# Designing a minibinder for a bacterial MBG domain-containing protein

The starting design was a mostly helical, 89-residue minibinder that laid one short strand alongside a strand of its target, a bacterial MBG domain-containing protein.

Target sequence: MSAANYDITCEQGATFSRKFTVNDNSTPPVARDLSTYSGRMQVRPDVDSSTALLDLLSTGGSPAITLNASGEIEITVTATATAALSQGGVYDLEIESGSGTVERVIQGNFILDKEVTR

Starting binder: SEALIREADRRVDAYVKLLREEAEKVPSPEIRKKARKLIDEFVRYRDERDYRKAYEVLMEINKLGLGGDEIDINNILGLQDILERVIRQ

A model of the two together, with the target as the first chain:
């Protein structure tokens, strides 16, 4: 499936939090059950960069990404982590089913709004 | 088809309503003015049935990131997909 194209803005030094909702294509739309899915979001200076500025996972003890049965994907980046960013770039968000099917759900520019007060 | 165009117009109307609400929440007066202008251009090109130019303006609007903290992927992708299909026919 193609990804949605959408730019997001992260305020440097503030907690970054976004909730993406995913429904199926039925009429009326029904929320997709993502409870068995994993998620990963990377931000890179450009698509060819070998180093990610952010690498967010749904796994681990304090996952940055959560996915649920109501089709909600929540992404949280701590204020400490956003303060450490020096630039924006491009991002995409991928989800993977329990059977191994990978989908890119959303992509675009990741715009860093640099803080004045430090 | 007529059905495809009717659905595209419905999705445009719904997304424009959301976009206008989100644009008024933007703290920067300059970005708020740019958002209003782009949304007006989007609607104008759609009303003129110039879906290719409407699509180009939609991509510029999405660069503003007006959706706040909660983003409905199906609204964005569904509109993107149906406009591409209208353009291709």
């Amino acid at each position: 499936m193609s990804a949605a194209n959408y730019d997001i803005t992260c305020e440097q030094g503030a907690t970054f939090s976004r909730k993406f909702t995913v429904n199926d294509n039925s009429t009326p739309p029904v929320a997709r059950d993502l409870s068995t899915y994993s998620g990963r979001m990377q931000v890179r200076p450009d698509v060819d960069s070998s180093t990610a500025l952010l690498d967010l996972l749904s796994t681990g003890g304090s996952p940055a990404i959560t996915l649920n049965a109501s089709g909600e994907i929540e992404i949280t980046v701590t204020a400490t982590a956003t303060a450490a960013l020096s630039q924006g770039g491009v991002y995409d968000l991928e989800i993977e089913s329990g059977s191994g099917t990978v989908e890119r759900v959303i992509q675009g520019n990741f715009i860093l709004d640099k803080e004045v007060t430090r | 088809s007529e059905a495809l165009i009717r659905e595209a117009d419905r999705r445009v109307d719904a997304y424009v309503k959301l976009l206008r609400e989100e644009a008024e929440k933007v703290p920067s007066p300059e970005i708020r003015k740019k958002a209003r202008k782009l949304i007006d251009e989007f609607v104008r090109y759609r009303d003129e049935r110039d879906y290719r130019k409407a699509y180009e303006v939609l991509m510029e609007i999405n660069k503003l990131g007006l959706g706040g903290d909660e983003i409905d992927i199906n609204n964005i992708l569904g509109l993107q997909d149906i406009l591409e299909r209208v353009i291709r026919q």

Binder residues D69 to I73 made backbone hydrogen bonds with the target's K19 and T21. The binder's third and fourth helices, and a loop between them, gathered around the target's N-terminal loop from A3 to D7. All structures and binding changes described here came from computational prediction, not measurement.

## The helices beside the target's N-terminal loop and strands

Round 1 tried I76->H in the fourth helix, where isoleucine rested against the target's A4 and Y6. Predicted binding was weaker. Histidine could not be placed reliably, and its polar ring probably suited these nonpolar contacts poorly.

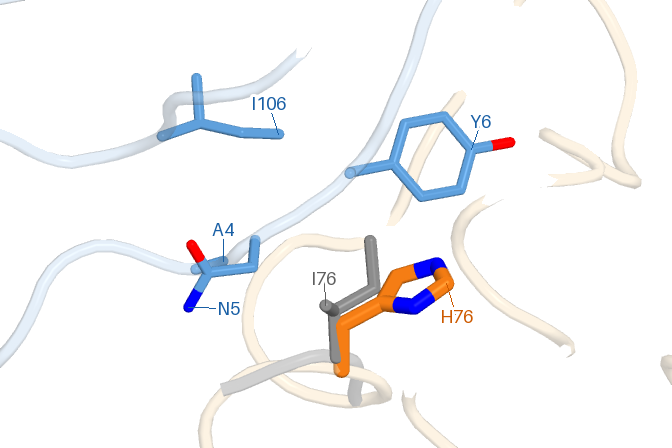
I76->H near target A4, N5, Y6 and I106, with the old side chain gray, the new one orange and target residues blue. Throughout, dashed lines are the polar contacts of just the one model drawn; some don't hold up in repeat predictions, and the text doesn't count them.

In round 2, Q80->N shortened a side chain that hydrogen-bonded to the target's N5 and to the backbone of A3 and N5. This weakened predicted binding and left the pose uncertain. Asparagine keeps the amide but may have lacked the reach.

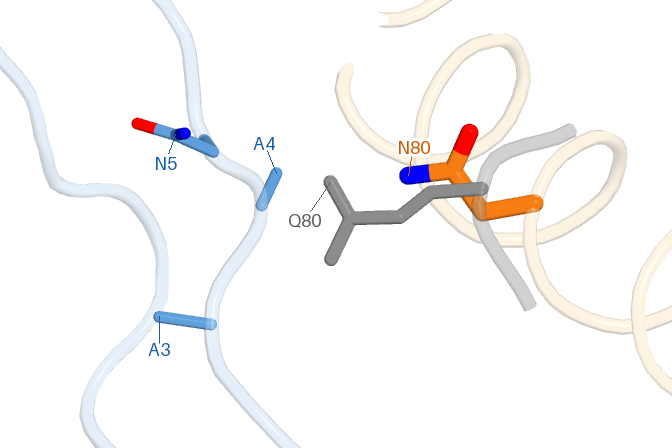
Q80->N beside target A3, A4 and N5.

Round 3 made N62->D in the third helix. The asparagine lay against target Y6 and hydrogen-bonded to the backbone of N5, while its own backbone paired with D7. The variant was predicted to bind more weakly. No dependable pose emerged, but aspartate's side chain cannot donate a hydrogen bond, which may have cost the link to N5.

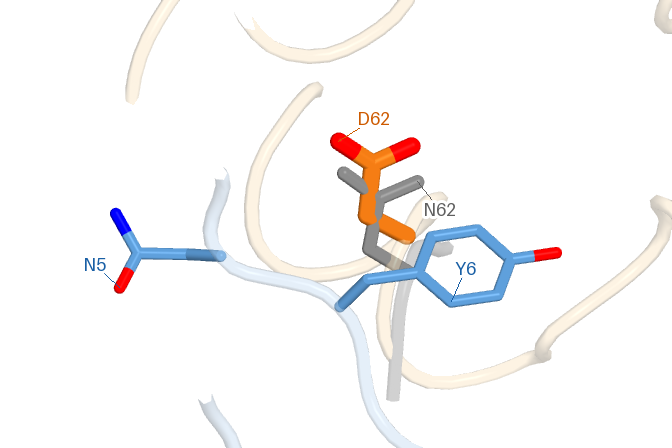
N62->D beside target N5 and Y6.

Round 4 introduced I73->E at the start of the fourth helix, where isoleucine nestled against the target's F20, V105 and I106. Predicted binding became far weaker, with no trustworthy arrangement of the complex. Burying a charge in that hydrophobic patch was probably costly.

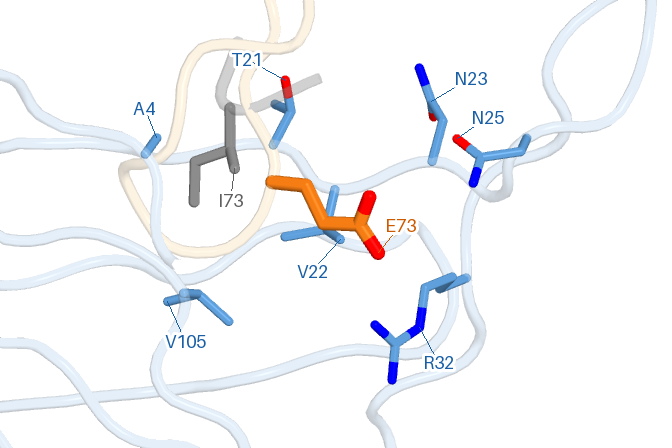
I73->E overlaid on the earlier pose, near target A4, T21, V22 and V105.

## Around the target's Y6

Round 5 tested G65->K in the binder's loop, where glycine only grazed target Y6 and D7. The result was much weaker predicted binding. The pose was unresolved, so contacts offered no explanation, though lysine's charge may have been unwelcome.

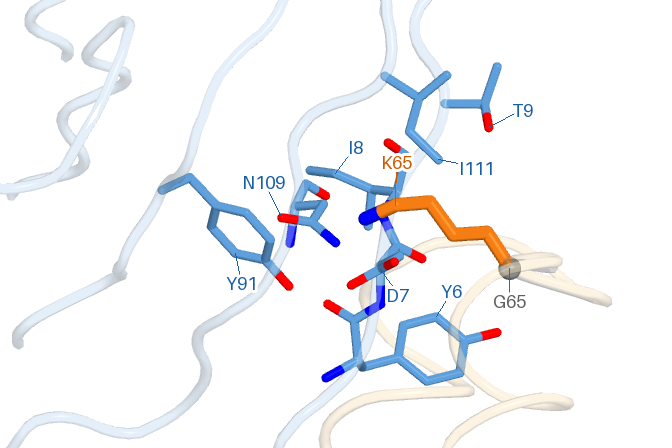
G65->K overlaid on the earlier pose, near target Y6, D7, I8 and T9.

Round 6 returned to the isoleucine touching target A4 and Y6, with I76->M. Predicted binding weakened, and methionine's placement was uncertain. Since both a polar ring and a flexible nonpolar chain fell short, isoleucine's compact, branched shape likely mattered.

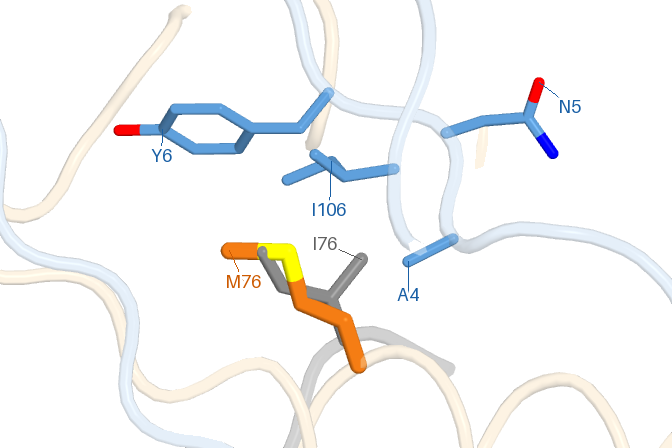
I76->M near target A4, N5, Y6 and I106.

In round 7, G65->H replaced the glycine that skimmed target Y6 and D7. Predicted binding was about unchanged, and the mutation was not kept. Histidine lay against target Y6, I8 and T9 and hydrogen-bonded to Y6 and the T9 backbone, while binder I71 reached target R18. However, binder N62 and L66 lost hydrogen bonds to the target's loop, so gains and losses may have cancelled. Bulk alone therefore seemed unlikely to explain the lysine result.

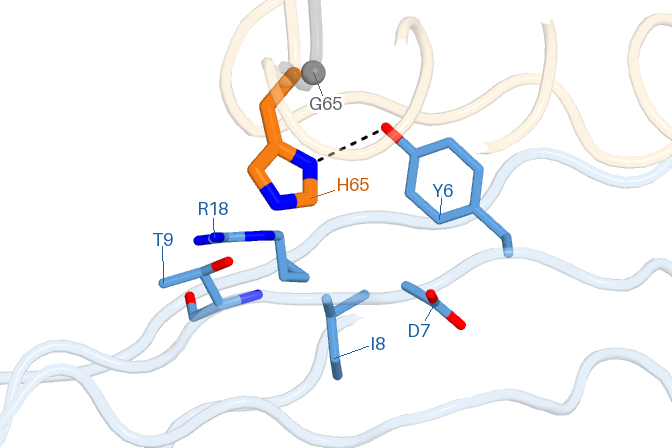
G65->H with the old binder overlaid on the new pose, near target Y6, D7, I8, T9 and R18.

## The binder's strand and surrounding helices

Round 8 applied E70->M to the binder's strand, where glutamate lay along target K19 and formed a salt bridge with it. Binding was predicted to be weaker. The new contacts could not be established, but a neutral side chain cannot supply that charge pairing, a likely reason for the loss.

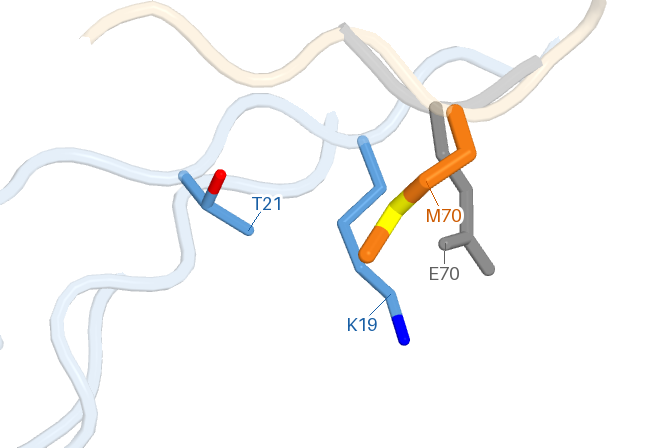
E70->M beside target K19 and T21.

Round 9 made D13->S in the first helix, at a position with no consistent target contact. Predicted binding held steady. Serine made no lasting contact either, which probably explained the indifference, and D13 stayed.

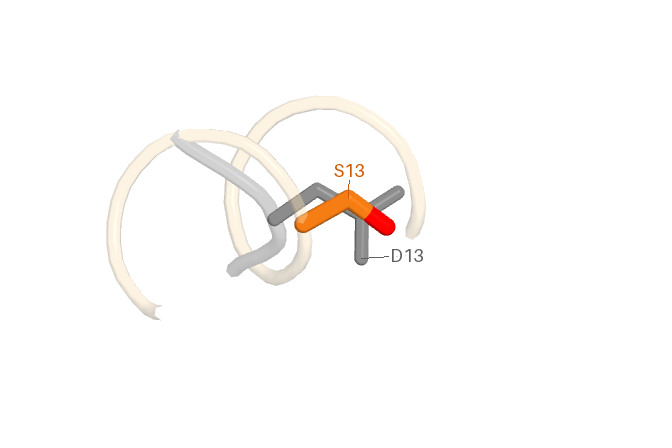
D13->S, with no target residue near enough to draw.

Round 10 tried N74->H in the fourth helix, where asparagine touched target N23 and hydrogen-bonded to its backbone. There was little change in predicted binding, so N74 remained. Histidine touched target N23 and P29 and bonded to the D24 backbone instead, apparently an even trade.

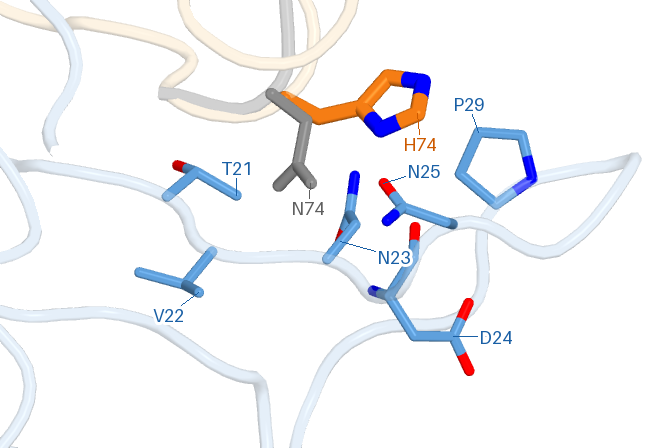
N74->H near target N23, D24, N25 and P29.

In round 11, N62->K replaced the asparagine that engaged target N5, Y6 and D7. Far weaker predicted binding followed, without a reliable pose. With either charge disfavored, this site seemed to need a small, neutral amide. The starting design was still the running best.

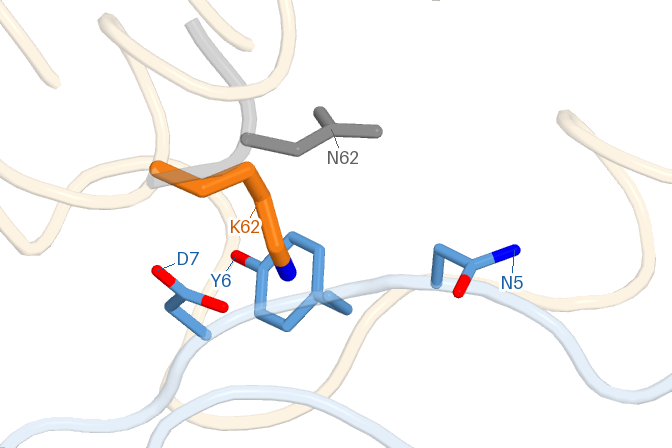
N62->K overlaid on the earlier pose, beside target N5, Y6 and D7.

## Along the target's N-terminus

Round 12 made L77->A in the fourth helix, where leucine leaned on target A3 and A4. Predicted binding was far stronger, and this variant became the running best. Alanine sat against target M1 and A4. Binder Q80 gained contact with target A4, I73 packed against T21, and D81 hydrogen-bonded to the S2 backbone, although L66 lost its bond to Y6 and Q80 its bond to the N5 side chain. The smaller residue probably let the target's N-terminus settle against the helix.

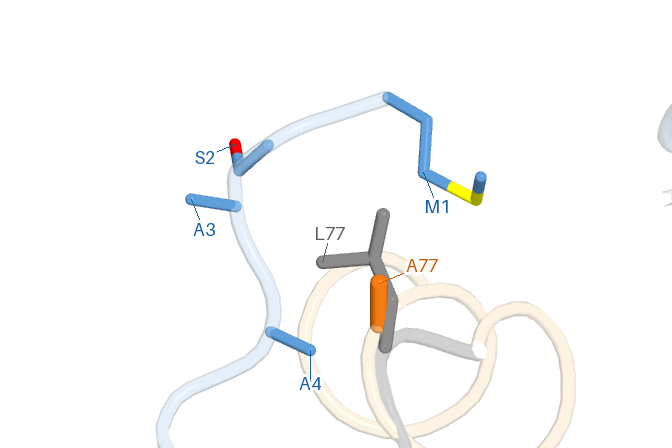
L77->A beside target M1, S2, A3 and A4.

Round 13 added G67->L to that design, at a loop glycine whose backbone hydrogen-bonded to target Y6. Predicted binding strengthened, so the running best now carried both A77 and L67. Leucine kept the bond and also packed against Y6. The backbones of binder G65 and L66 bonded to the same tyrosine, and Q80 gained packing against target N5. Covering the aromatic ring with a nonpolar side chain may have steadied the whole loop.

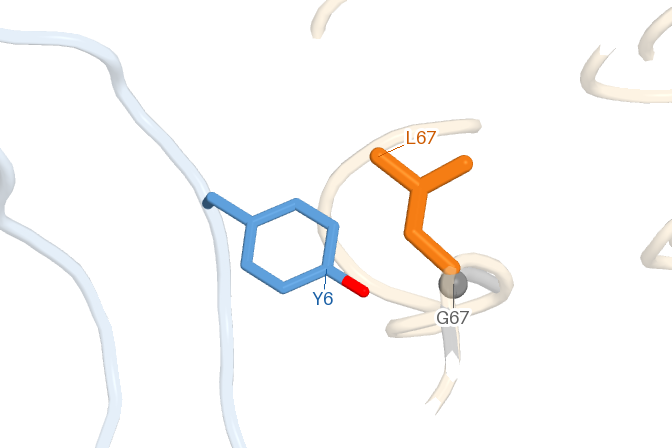
G67->L beside target Y6.

## The target's strand and the loop beyond it

Round 14 tested I73->F. In the running best, this isoleucine contacted target F20, V22 and I106 and paired with T21 through its backbone. Predicted binding was much weaker. Phenylalanine kept the pairing and the V22 contact but met A4 and V105 in place of F20 and I106, while binder G65 and L66 lost their bonds to target Y6. Taken with the glutamate result, this suggested that the patch required a particular shape as well as hydrophobicity.

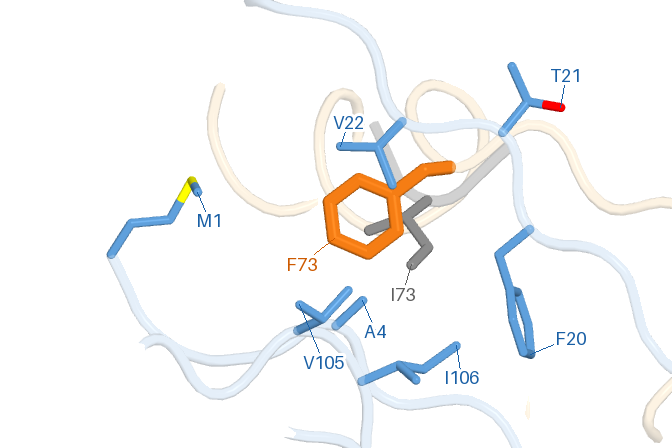
I73->F among target A4, F20, T21, V22, V105 and I106.

In round 15, N74->P replaced an asparagine that now touched target M1 and N23 and hydrogen-bonded to N25 and the N23 backbone. The mutation weakened predicted binding. Proline rested against target V22 and N23 but made neither bond. Histidine, tolerated earlier, had offered a substitute bond, so hydrogen bonding to this loop probably mattered.

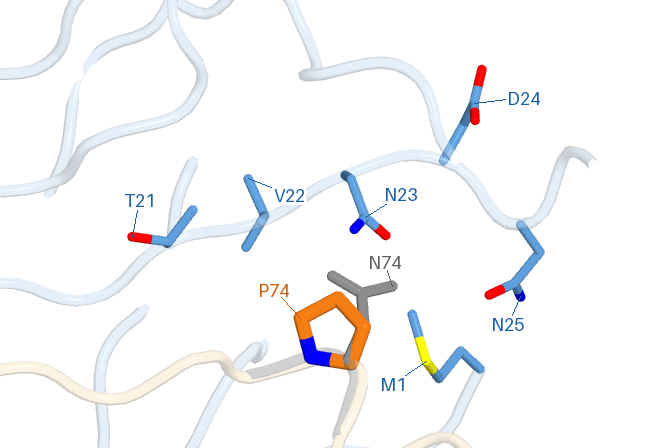
N74->P near target M1, V22, N23 and N25.

Round 16 used E70->R to reverse the charge of the residue salt-bridged to target K19. Predicted binding came out weaker. Arginine found no stable partner, and although binder D69 engaged K19 further, N62, K63 and G65 lost contacts with the target's N-terminal loop. As with methionine, the missing negative charge was the likely cause.

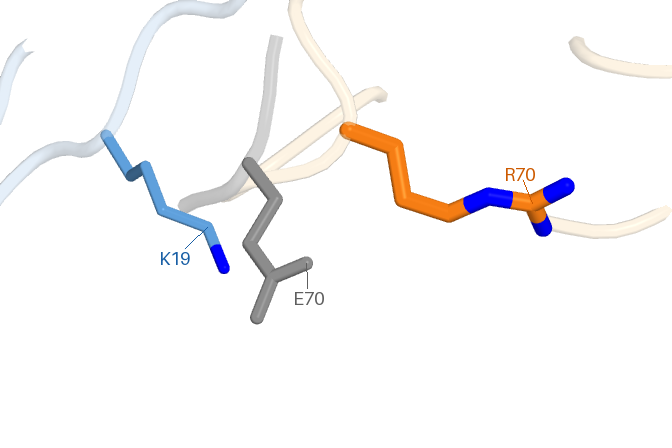
E70->R beside target K19.

Round 17 made I71->Q in the binder's strand, where isoleucine touched target Y6 and F20 and its backbone paired with K19 and T21. The prediction was for far weaker binding. Glutamine retained all those partners, so the contacts alone did not explain the drop. Burying a polar amide against aromatic rings may have cost more than it returned.

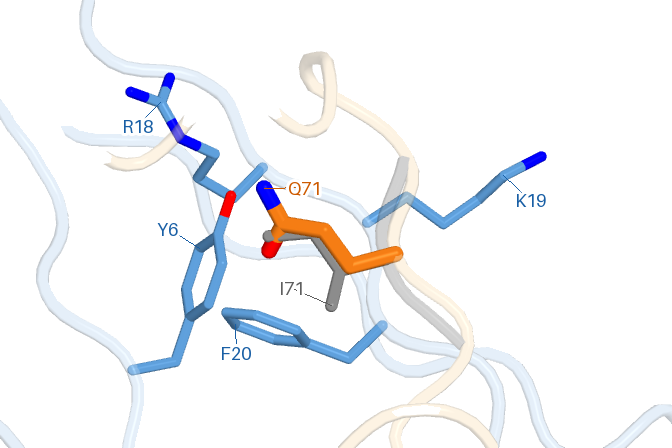
I71->Q among target Y6, R18, K19 and F20.

## What the target wants from a binder

The best design overall was L77->A + G67->L, with far stronger predicted binding than the start and a confidently modelled interface.

Final binder: SEALIREADRRVDAYVKLLREEAEKVPSPEIRKKARKLIDEFVRYRDERDYRKAYEVLMEINKLGLLGDEIDINNIAGLQDILERVIRQ

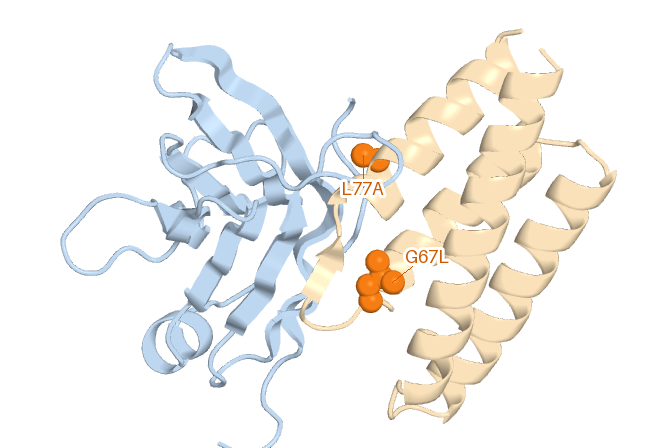
The final complex, with the target pale blue, the binder pale orange and the side chains changed by L77->A + G67->L as orange spheres.

The predictions favored a binder strand paired with target K19 and T21, supported by branched, nonpolar isoleucines: I71 against target Y6 and F20, I73 against F20, V22 and I106, and I76 against A4 and Y6. They also favored a small residue at binder position 77, beside the target's N-terminus, and a leucine at 67 to cover Y6.

Around that core, the preferred polar residues were the binder's neutral amides N62 and Q80 for the target's loop backbone, a hydrogen-bonding side chain at 74, and an acid at 70 facing target K19. The predictions argued against polar replacements for the isoleucines, phenylalanine at 73 and methionine at 76. They likewise disfavored either charge at 62, lysine at 65, loss of the acid at 70, proline at 74 and a shorter amide at 80.